Student: A histidine on the carrier domain of Fusarium mangiferae highly reducing polyketide synthase 40 sits among three aromatic side chains of our nanobody. How do edits around this site fare?

Target: DAAKIVSAAIVQKLCKALSSSERDIDVSKPLHSYGVDSLVAVELRAWFMKEVGSDVAVFDIMSGQSLEELAELAAKRS

Starting nanobody: QVQLVESGGGLVQAGGSLRLSCAASGFTYDILSIHWYRQAPGKEREWVAAIYSEGGRTHYADSVKGRFTISRDNAKNTVYLQMNSLKPEDTAVYYCNVLELLDRDVIVEYWGQGTQVTVSA

In silico complex, binder last:
Amino acid sequence: DAAKIVSAAIVQKLCKALSSSERDIDVSKPLHSYGVDSLVAVELRAWFMKEVGSDVAVFDIMSGQSLEELAELAAKRS
Amino acid sequence: QVQLVESGGGLVQAGGSLRLSCAASGFTYDILSIHWYRQAPGKEREWVAAIYSEGGRTHYADSVKGRFTISRDNAKNTVYLQMNSLKPEDTAVYYCNVLELLDRDVIVEYWGQGTQVTVSA
Repeated sequence: DAAKIVSAAIVQKLCKALSSSERDIDVSKPLHSYGVDSLVAVELRAWFMKEVGSDVAVFDIMSGQSLEELAELAAKRS
Repeated sequence: QVQLVESGGGLVQAGGSLRLSCAASGFTYDILSIHWYRQAPGKEREWVAAIYSEGGRTHYADSVKGRFTISRDNAKNTVYLQMNSLKPEDTAVYYCNVLELLDRDVIVEYWGQGTQVTVSA
């Protein structure tokens, strides 16, 4: 449940950050498949702390886990 | 003095195979991941495949899944992209991209000069 809420929030954030449609986001895929680079990852880290209350590192964002896996991690750390 | 040297590109007929290499050296910190990207004329650069140091996890773009295989030879610090069942649409300059993890929040990216792959009909 918490992970699902965080997953939906990540999708919204990615669409805004990458100028992508929500329909193009498959939560089972790694963030690199959507063009997330280290610059976007820094933005996402700040967003996780501010909006989710979660201490998610750039390492975690760039480690190859899926959006769903990252959402689970972020929910655990909130 | 980080160095990335791609090789293995060339001209091949559709249905053929090529194996790209990326020899990586000179890193001070741990390598997080190694990626292949490609850029066709007039198109944006597109992510192709990745291999991560932790667990050896691999990922592929949908357009190459089942045809391309990324692998790493830790002894040689070399990453390979085995490309099978090549199509004219795979024609592009292929780039090696390495992510060095300096800190949990600090990643440095390195790019090779690229290697041309041309697939003729």

Tutor: That is target H32, numbering each chain sequentially rather than by an antibody scheme. All structures and effects here are computed predictions, plausible but unverified. Each step edits the baseline, the best design so far.

Student: Binder Y52 in CDR2 hydrogen-bonds to target H32, R57 pairs with target E69, and E109 in CDR3 hydrogen-bonds to target S38. Should Y52A+R57P+E109L go into affinity maturation?

Tutor: No; it seems to undermine predicted binding severely. No reliable pose emerges. Three polar side chains go at once, so none takes the blame alone.

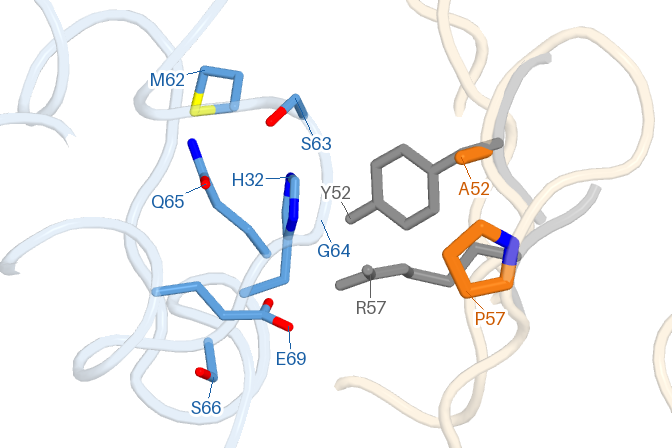
Y52A+R57P overlaid on the baseline pose, with old side chains gray, new ones orange, and target residues, including H32, G64 and E69, blue. Each close-up shows one of several predicted models, with close polar atoms joined by dashes; a bond that most other predictions lack is treated as absent in the text.

Student: Binder H35 in CDR1 rests against target H32. Would you keep H35L or drop it?

Tutor: Either way; predicted binding hardly shifts, and the baseline retains H35. Leucine touches the same ring, so simple packing may suffice here.

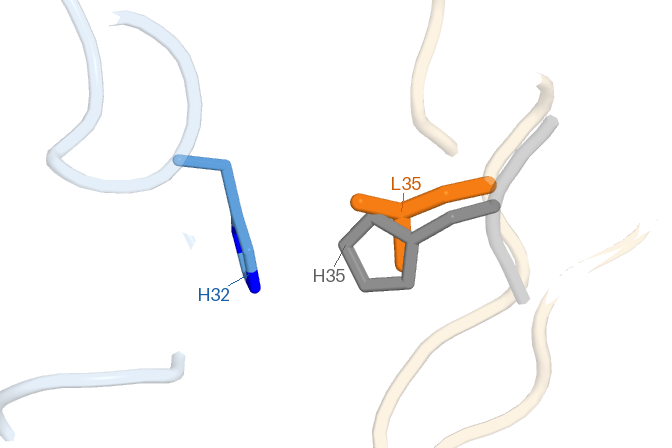
H35L beside target H32.

Student: Binder G55 has no steady contact, L99 grazes target H32 and M62, and R104 pairs with target D55 near target R77. Would you expect G55E+L99E+R104Q to destabilise the complex?

Tutor: No, it is predicted to be stabilised, and this becomes the baseline. E99 hydrogen-bonds to target H32, while E55 finds no partner. Q104 loses the salt bridge but avoids the like charge, retaining backbone hydrogen bonds to target V58 and F59. Either CDR3 edit could help, though neither is isolated.

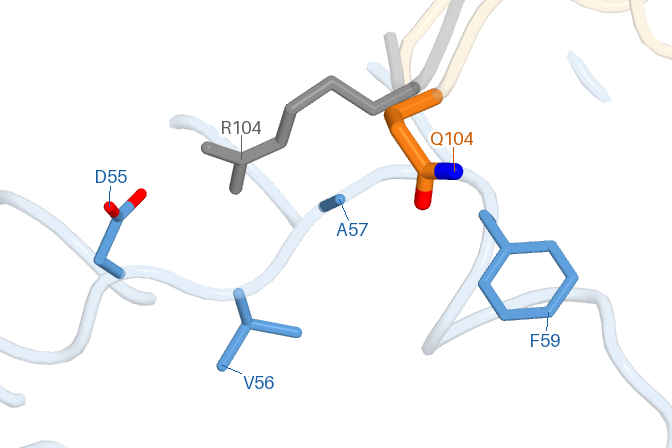
R104Q with target D55, A57 and F59.

Student: Binder L101 in CDR3 leans on target F59. Should L101A go into maturation?

Tutor: No; it seems to weaken modelled binding. Alanine still reaches the ring but probably covers less of its hydrophobic surface.

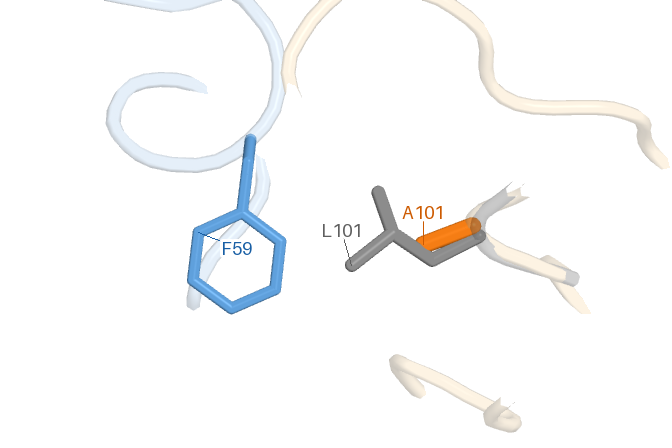
L101A beside target F59.

Student: Binder E54 in CDR2 also lies against target F59. Keep E54V or drop it?

Tutor: Keep it; predicted binding improves, and V54 joins the baseline. The partner is unchanged, but a nonpolar side chain probably suits a phenyl ring better than a carboxylate, which prefers water.

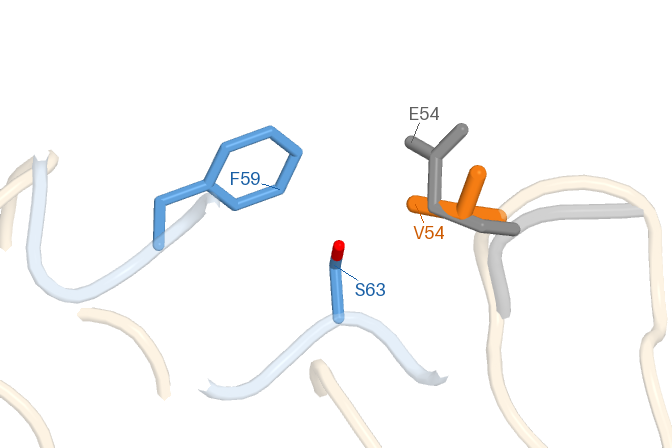
E54V with target F59 and S63.

Student: Binder L32 touches target F59, M62 and S63; I107 touches target S38, V58 and M62; E109 bonds to the target's S38 backbone. Would L32F+I107V+E109R destabilise the complex?

Tutor: Yes, the prediction is strong destabilisation. F32 keeps its partners, but V107 only brushes target S38, and R109 hardly reaches target D37. Lost CDR3 contacts may be responsible, though the edits cannot be separated.

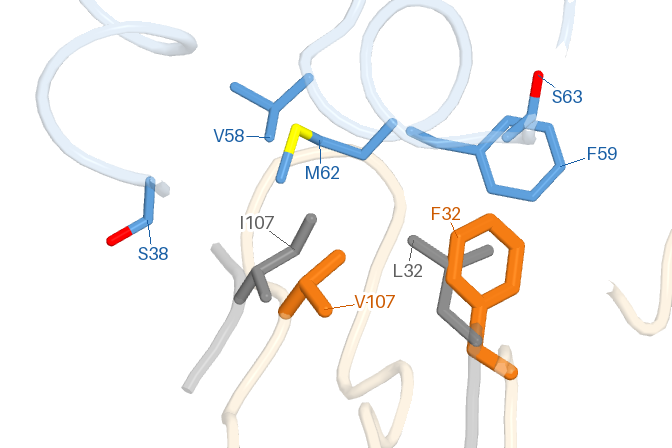
L32F+I107V with target S38, V58, F59 and M62.

Student: Binder E99 bonds to target H32, Q104 to the target's V58 and F59 backbone, and E109 to target S38. Should E99L+Q104R+E109P go forward?

Tutor: No; it seems to reduce predicted binding. L99 loses the hydrogen bond, R104 regains target D55 but sits near positive target R77, and P109 has no steady partner. Any of these could contribute.

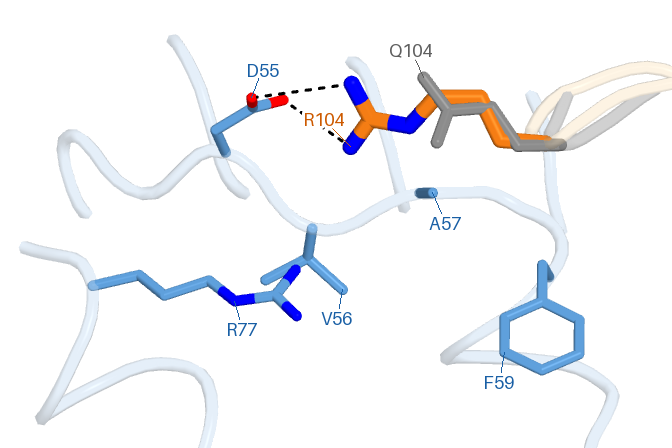
Q104R with target D55, F59 and R77.

Student: Besides its hydrogen bond, binder Y52 nestles against target P30, H32, S63 and G64. Would you keep Y52Q?

Tutor: Drop it; predicted binding suffers badly, with no trustworthy pose. Glutamine can hydrogen-bond but presumably cannot replace the broad ring.

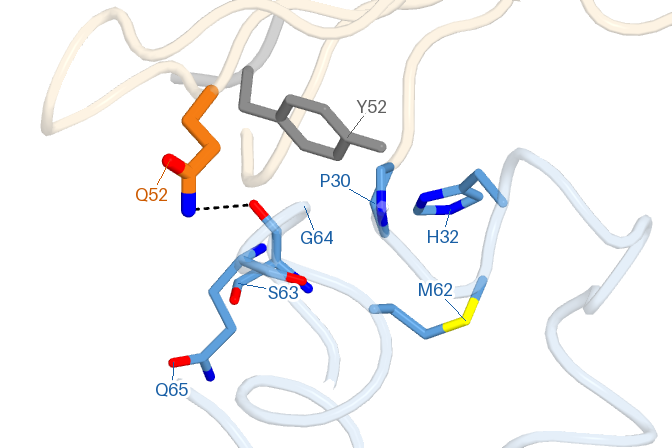
Y52Q with target P30, H32, S63 and G64.

Student: Back to binder L101, on target F59. Would you expect L101S to destabilise the complex?

Tutor: Yes, it is predicted to be less stable. Serine still touches the ring, but like alanine it probably offers too little nonpolar surface.

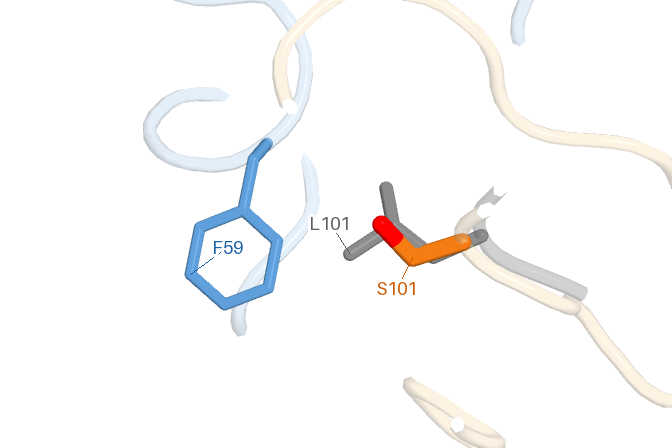
L101S beside target F59.

Student: Y52H puts a different ring where the binder's tyrosine meets target P30 and H32. Should it enter maturation?

Tutor: No; computed binding falls sharply, and the nanobody cannot be placed with confidence. Histidine may be too short to reproduce tyrosine's packing and hydrogen bond.

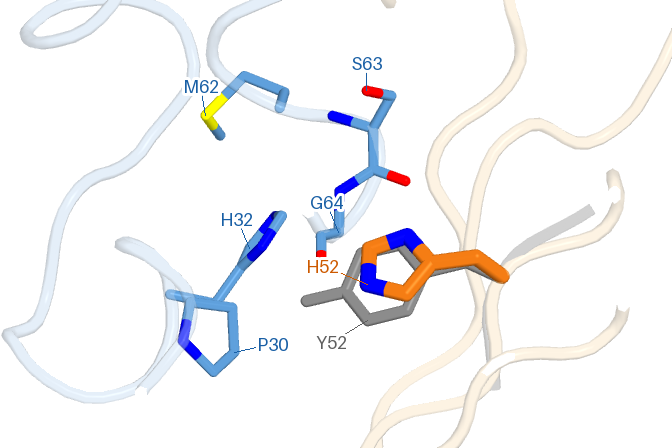
Y52H overlaid on the baseline pose, near target P30, H32 and S63.

Student: Binder D105 forms a salt bridge with target R45, while Y52 meets target H32 and I107 meets target V58 and M62. Keep Y52H+D105F+I107V or drop it?

Tutor: Drop it; predicted binding suffers greatly, and the pose is uncertain. Y52H does that alone, so we learn little about the other edits.

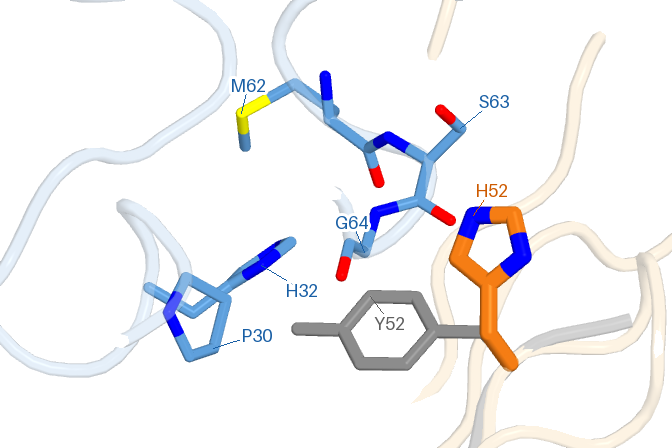
Y52H from the combined variant, overlaid on the baseline pose near target H32 and G64.

Student: Binder I107 sits among target S38, V58 and M62. Would I107W destabilise the complex?

Tutor: Yes, severely, in the prediction. There is no dependable pose to inspect, but tryptophan is plausibly too bulky for this space.

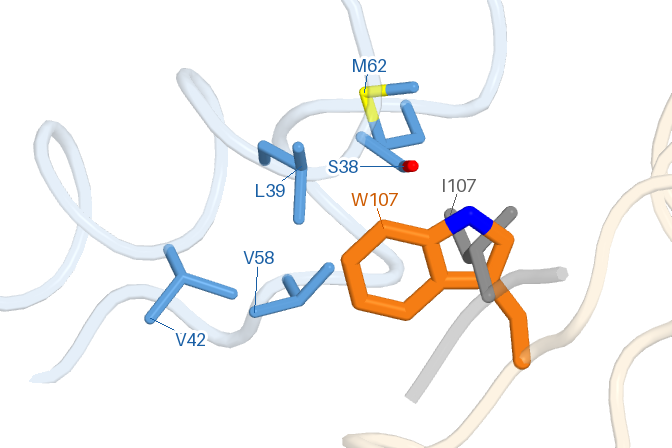
I107W with target S38, V42, V58 and M62.

Student: Should Y52R go into maturation, replacing the binder's ring against target H32, S63 and G64?

Tutor: No; it seems to undermine predicted binding heavily, leaving no convincing arrangement. A flexible, charged chain apparently fits no better than the other replacements for tyrosine.

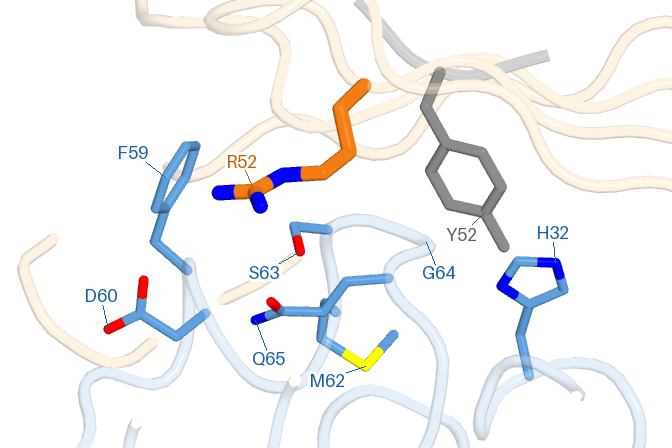
Y52R with target H32, M62, S63 and G64.

Student: Binder D105 pairs with target R45 and hydrogen-bonds to the target's V58 backbone. Would you keep D105Y?

Tutor: Drop it; modelled binding is far weaker. Tyrosine lies against target R45 and A57, but both polar interactions vanish, and packing apparently cannot compensate.

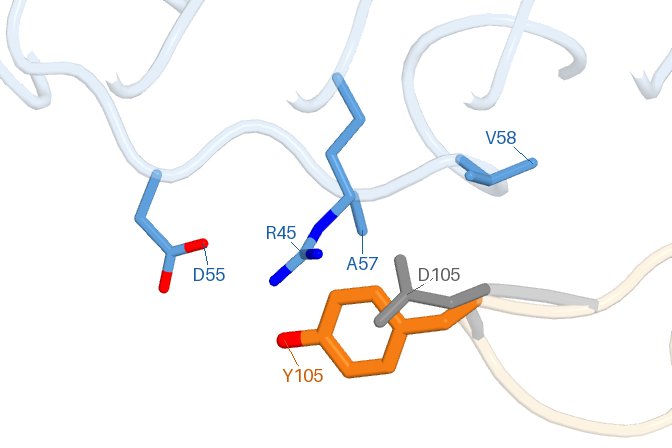
D105Y with target R45, A57 and V58.

Student: Binder R57 pairs with target E69, E99 bonds to target H32, and Q104 lies along target V58 and F59. Would R57Y+E99Y+Q104W destabilise the complex?

Tutor: Yes, a large loss of stability is predicted, with no credible pose. Three large aromatics may crowd the interface or cost polar bonds, but their separate effects are unknown.

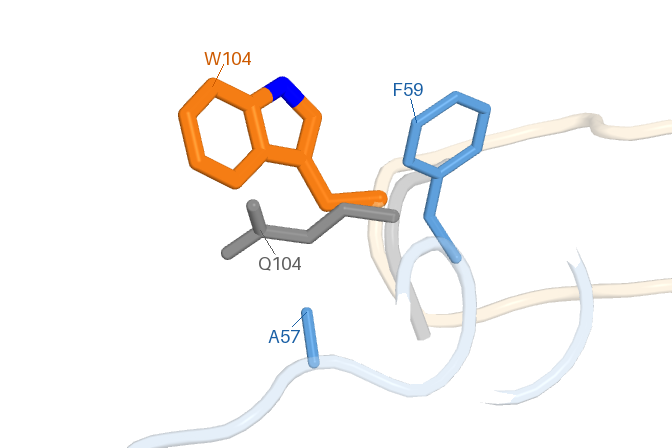
Q104W with target A57 and F59.

Student: Binder E109 hydrogen-bonds to the target's S38 backbone. Should E109P alone go into maturation?

Tutor: Yes; it seems to boost predicted binding and joins the baseline. Proline only grazes target S38, so contacts don't explain the gain; perhaps it stiffens CDR3. This suggests that the loss with E99L+Q104R+E109P comes from one or both of the other edits.

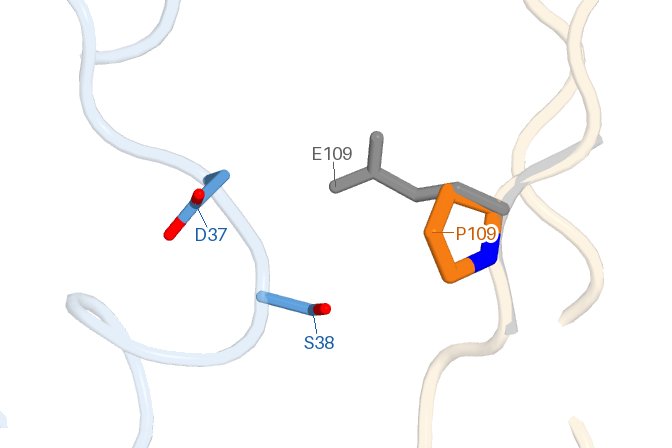
E109P with target D37 and S38.

Student: Which design comes out best overall?

Tutor: The one carrying E54V+G55E+L99E+R104Q+E109P. It has a confidently modelled interface and is predicted to bind far better than the start.

Final nanobody: QVQLVESGGGLVQAGGSLRLSCAASGFTYDILSIHWYRQAPGKEREWVAAIYSVEGRTHYADSVKGRFTISRDNAKNTVYLQMNSLKPEDTAVYYCNVEELLDQDVIVPYWGQGTQVTVSA

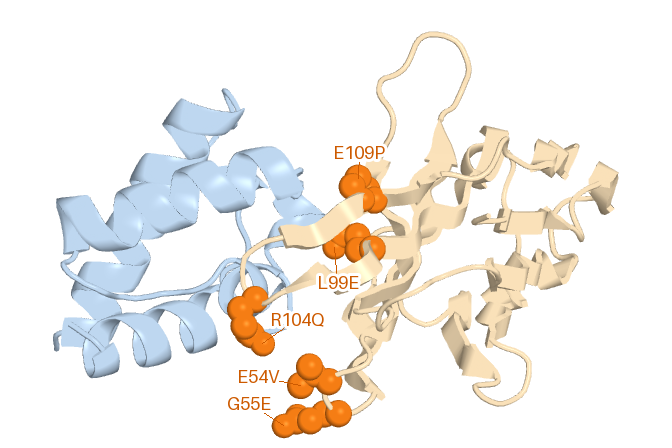
The final complex, with the target pale blue, the binder pale orange and side chains that differ from the start as orange spheres.

Student: So what does this target want from a binder?

Tutor: Around target H32, the predictions favor binder Y52, which supplies both a broad ring and a hydrogen bond. Binder E99 adds another bond, though its benefit is not isolated, and position 35 accepts histidine or leucine. Over target V58, F59 and M62, they favor aliphatic side chains: binder V54, L101 and I107, with L32 alongside.

They also favor binder D105 opposite target R45. The best design retains the salt bridge from binder R57 to target E69, pairs backbones through a neutral Q104, and has proline at 109. They argue against replacing binder Y52, shrinking L101, putting glutamate at 54, or introducing large aromatics at 105 or 107.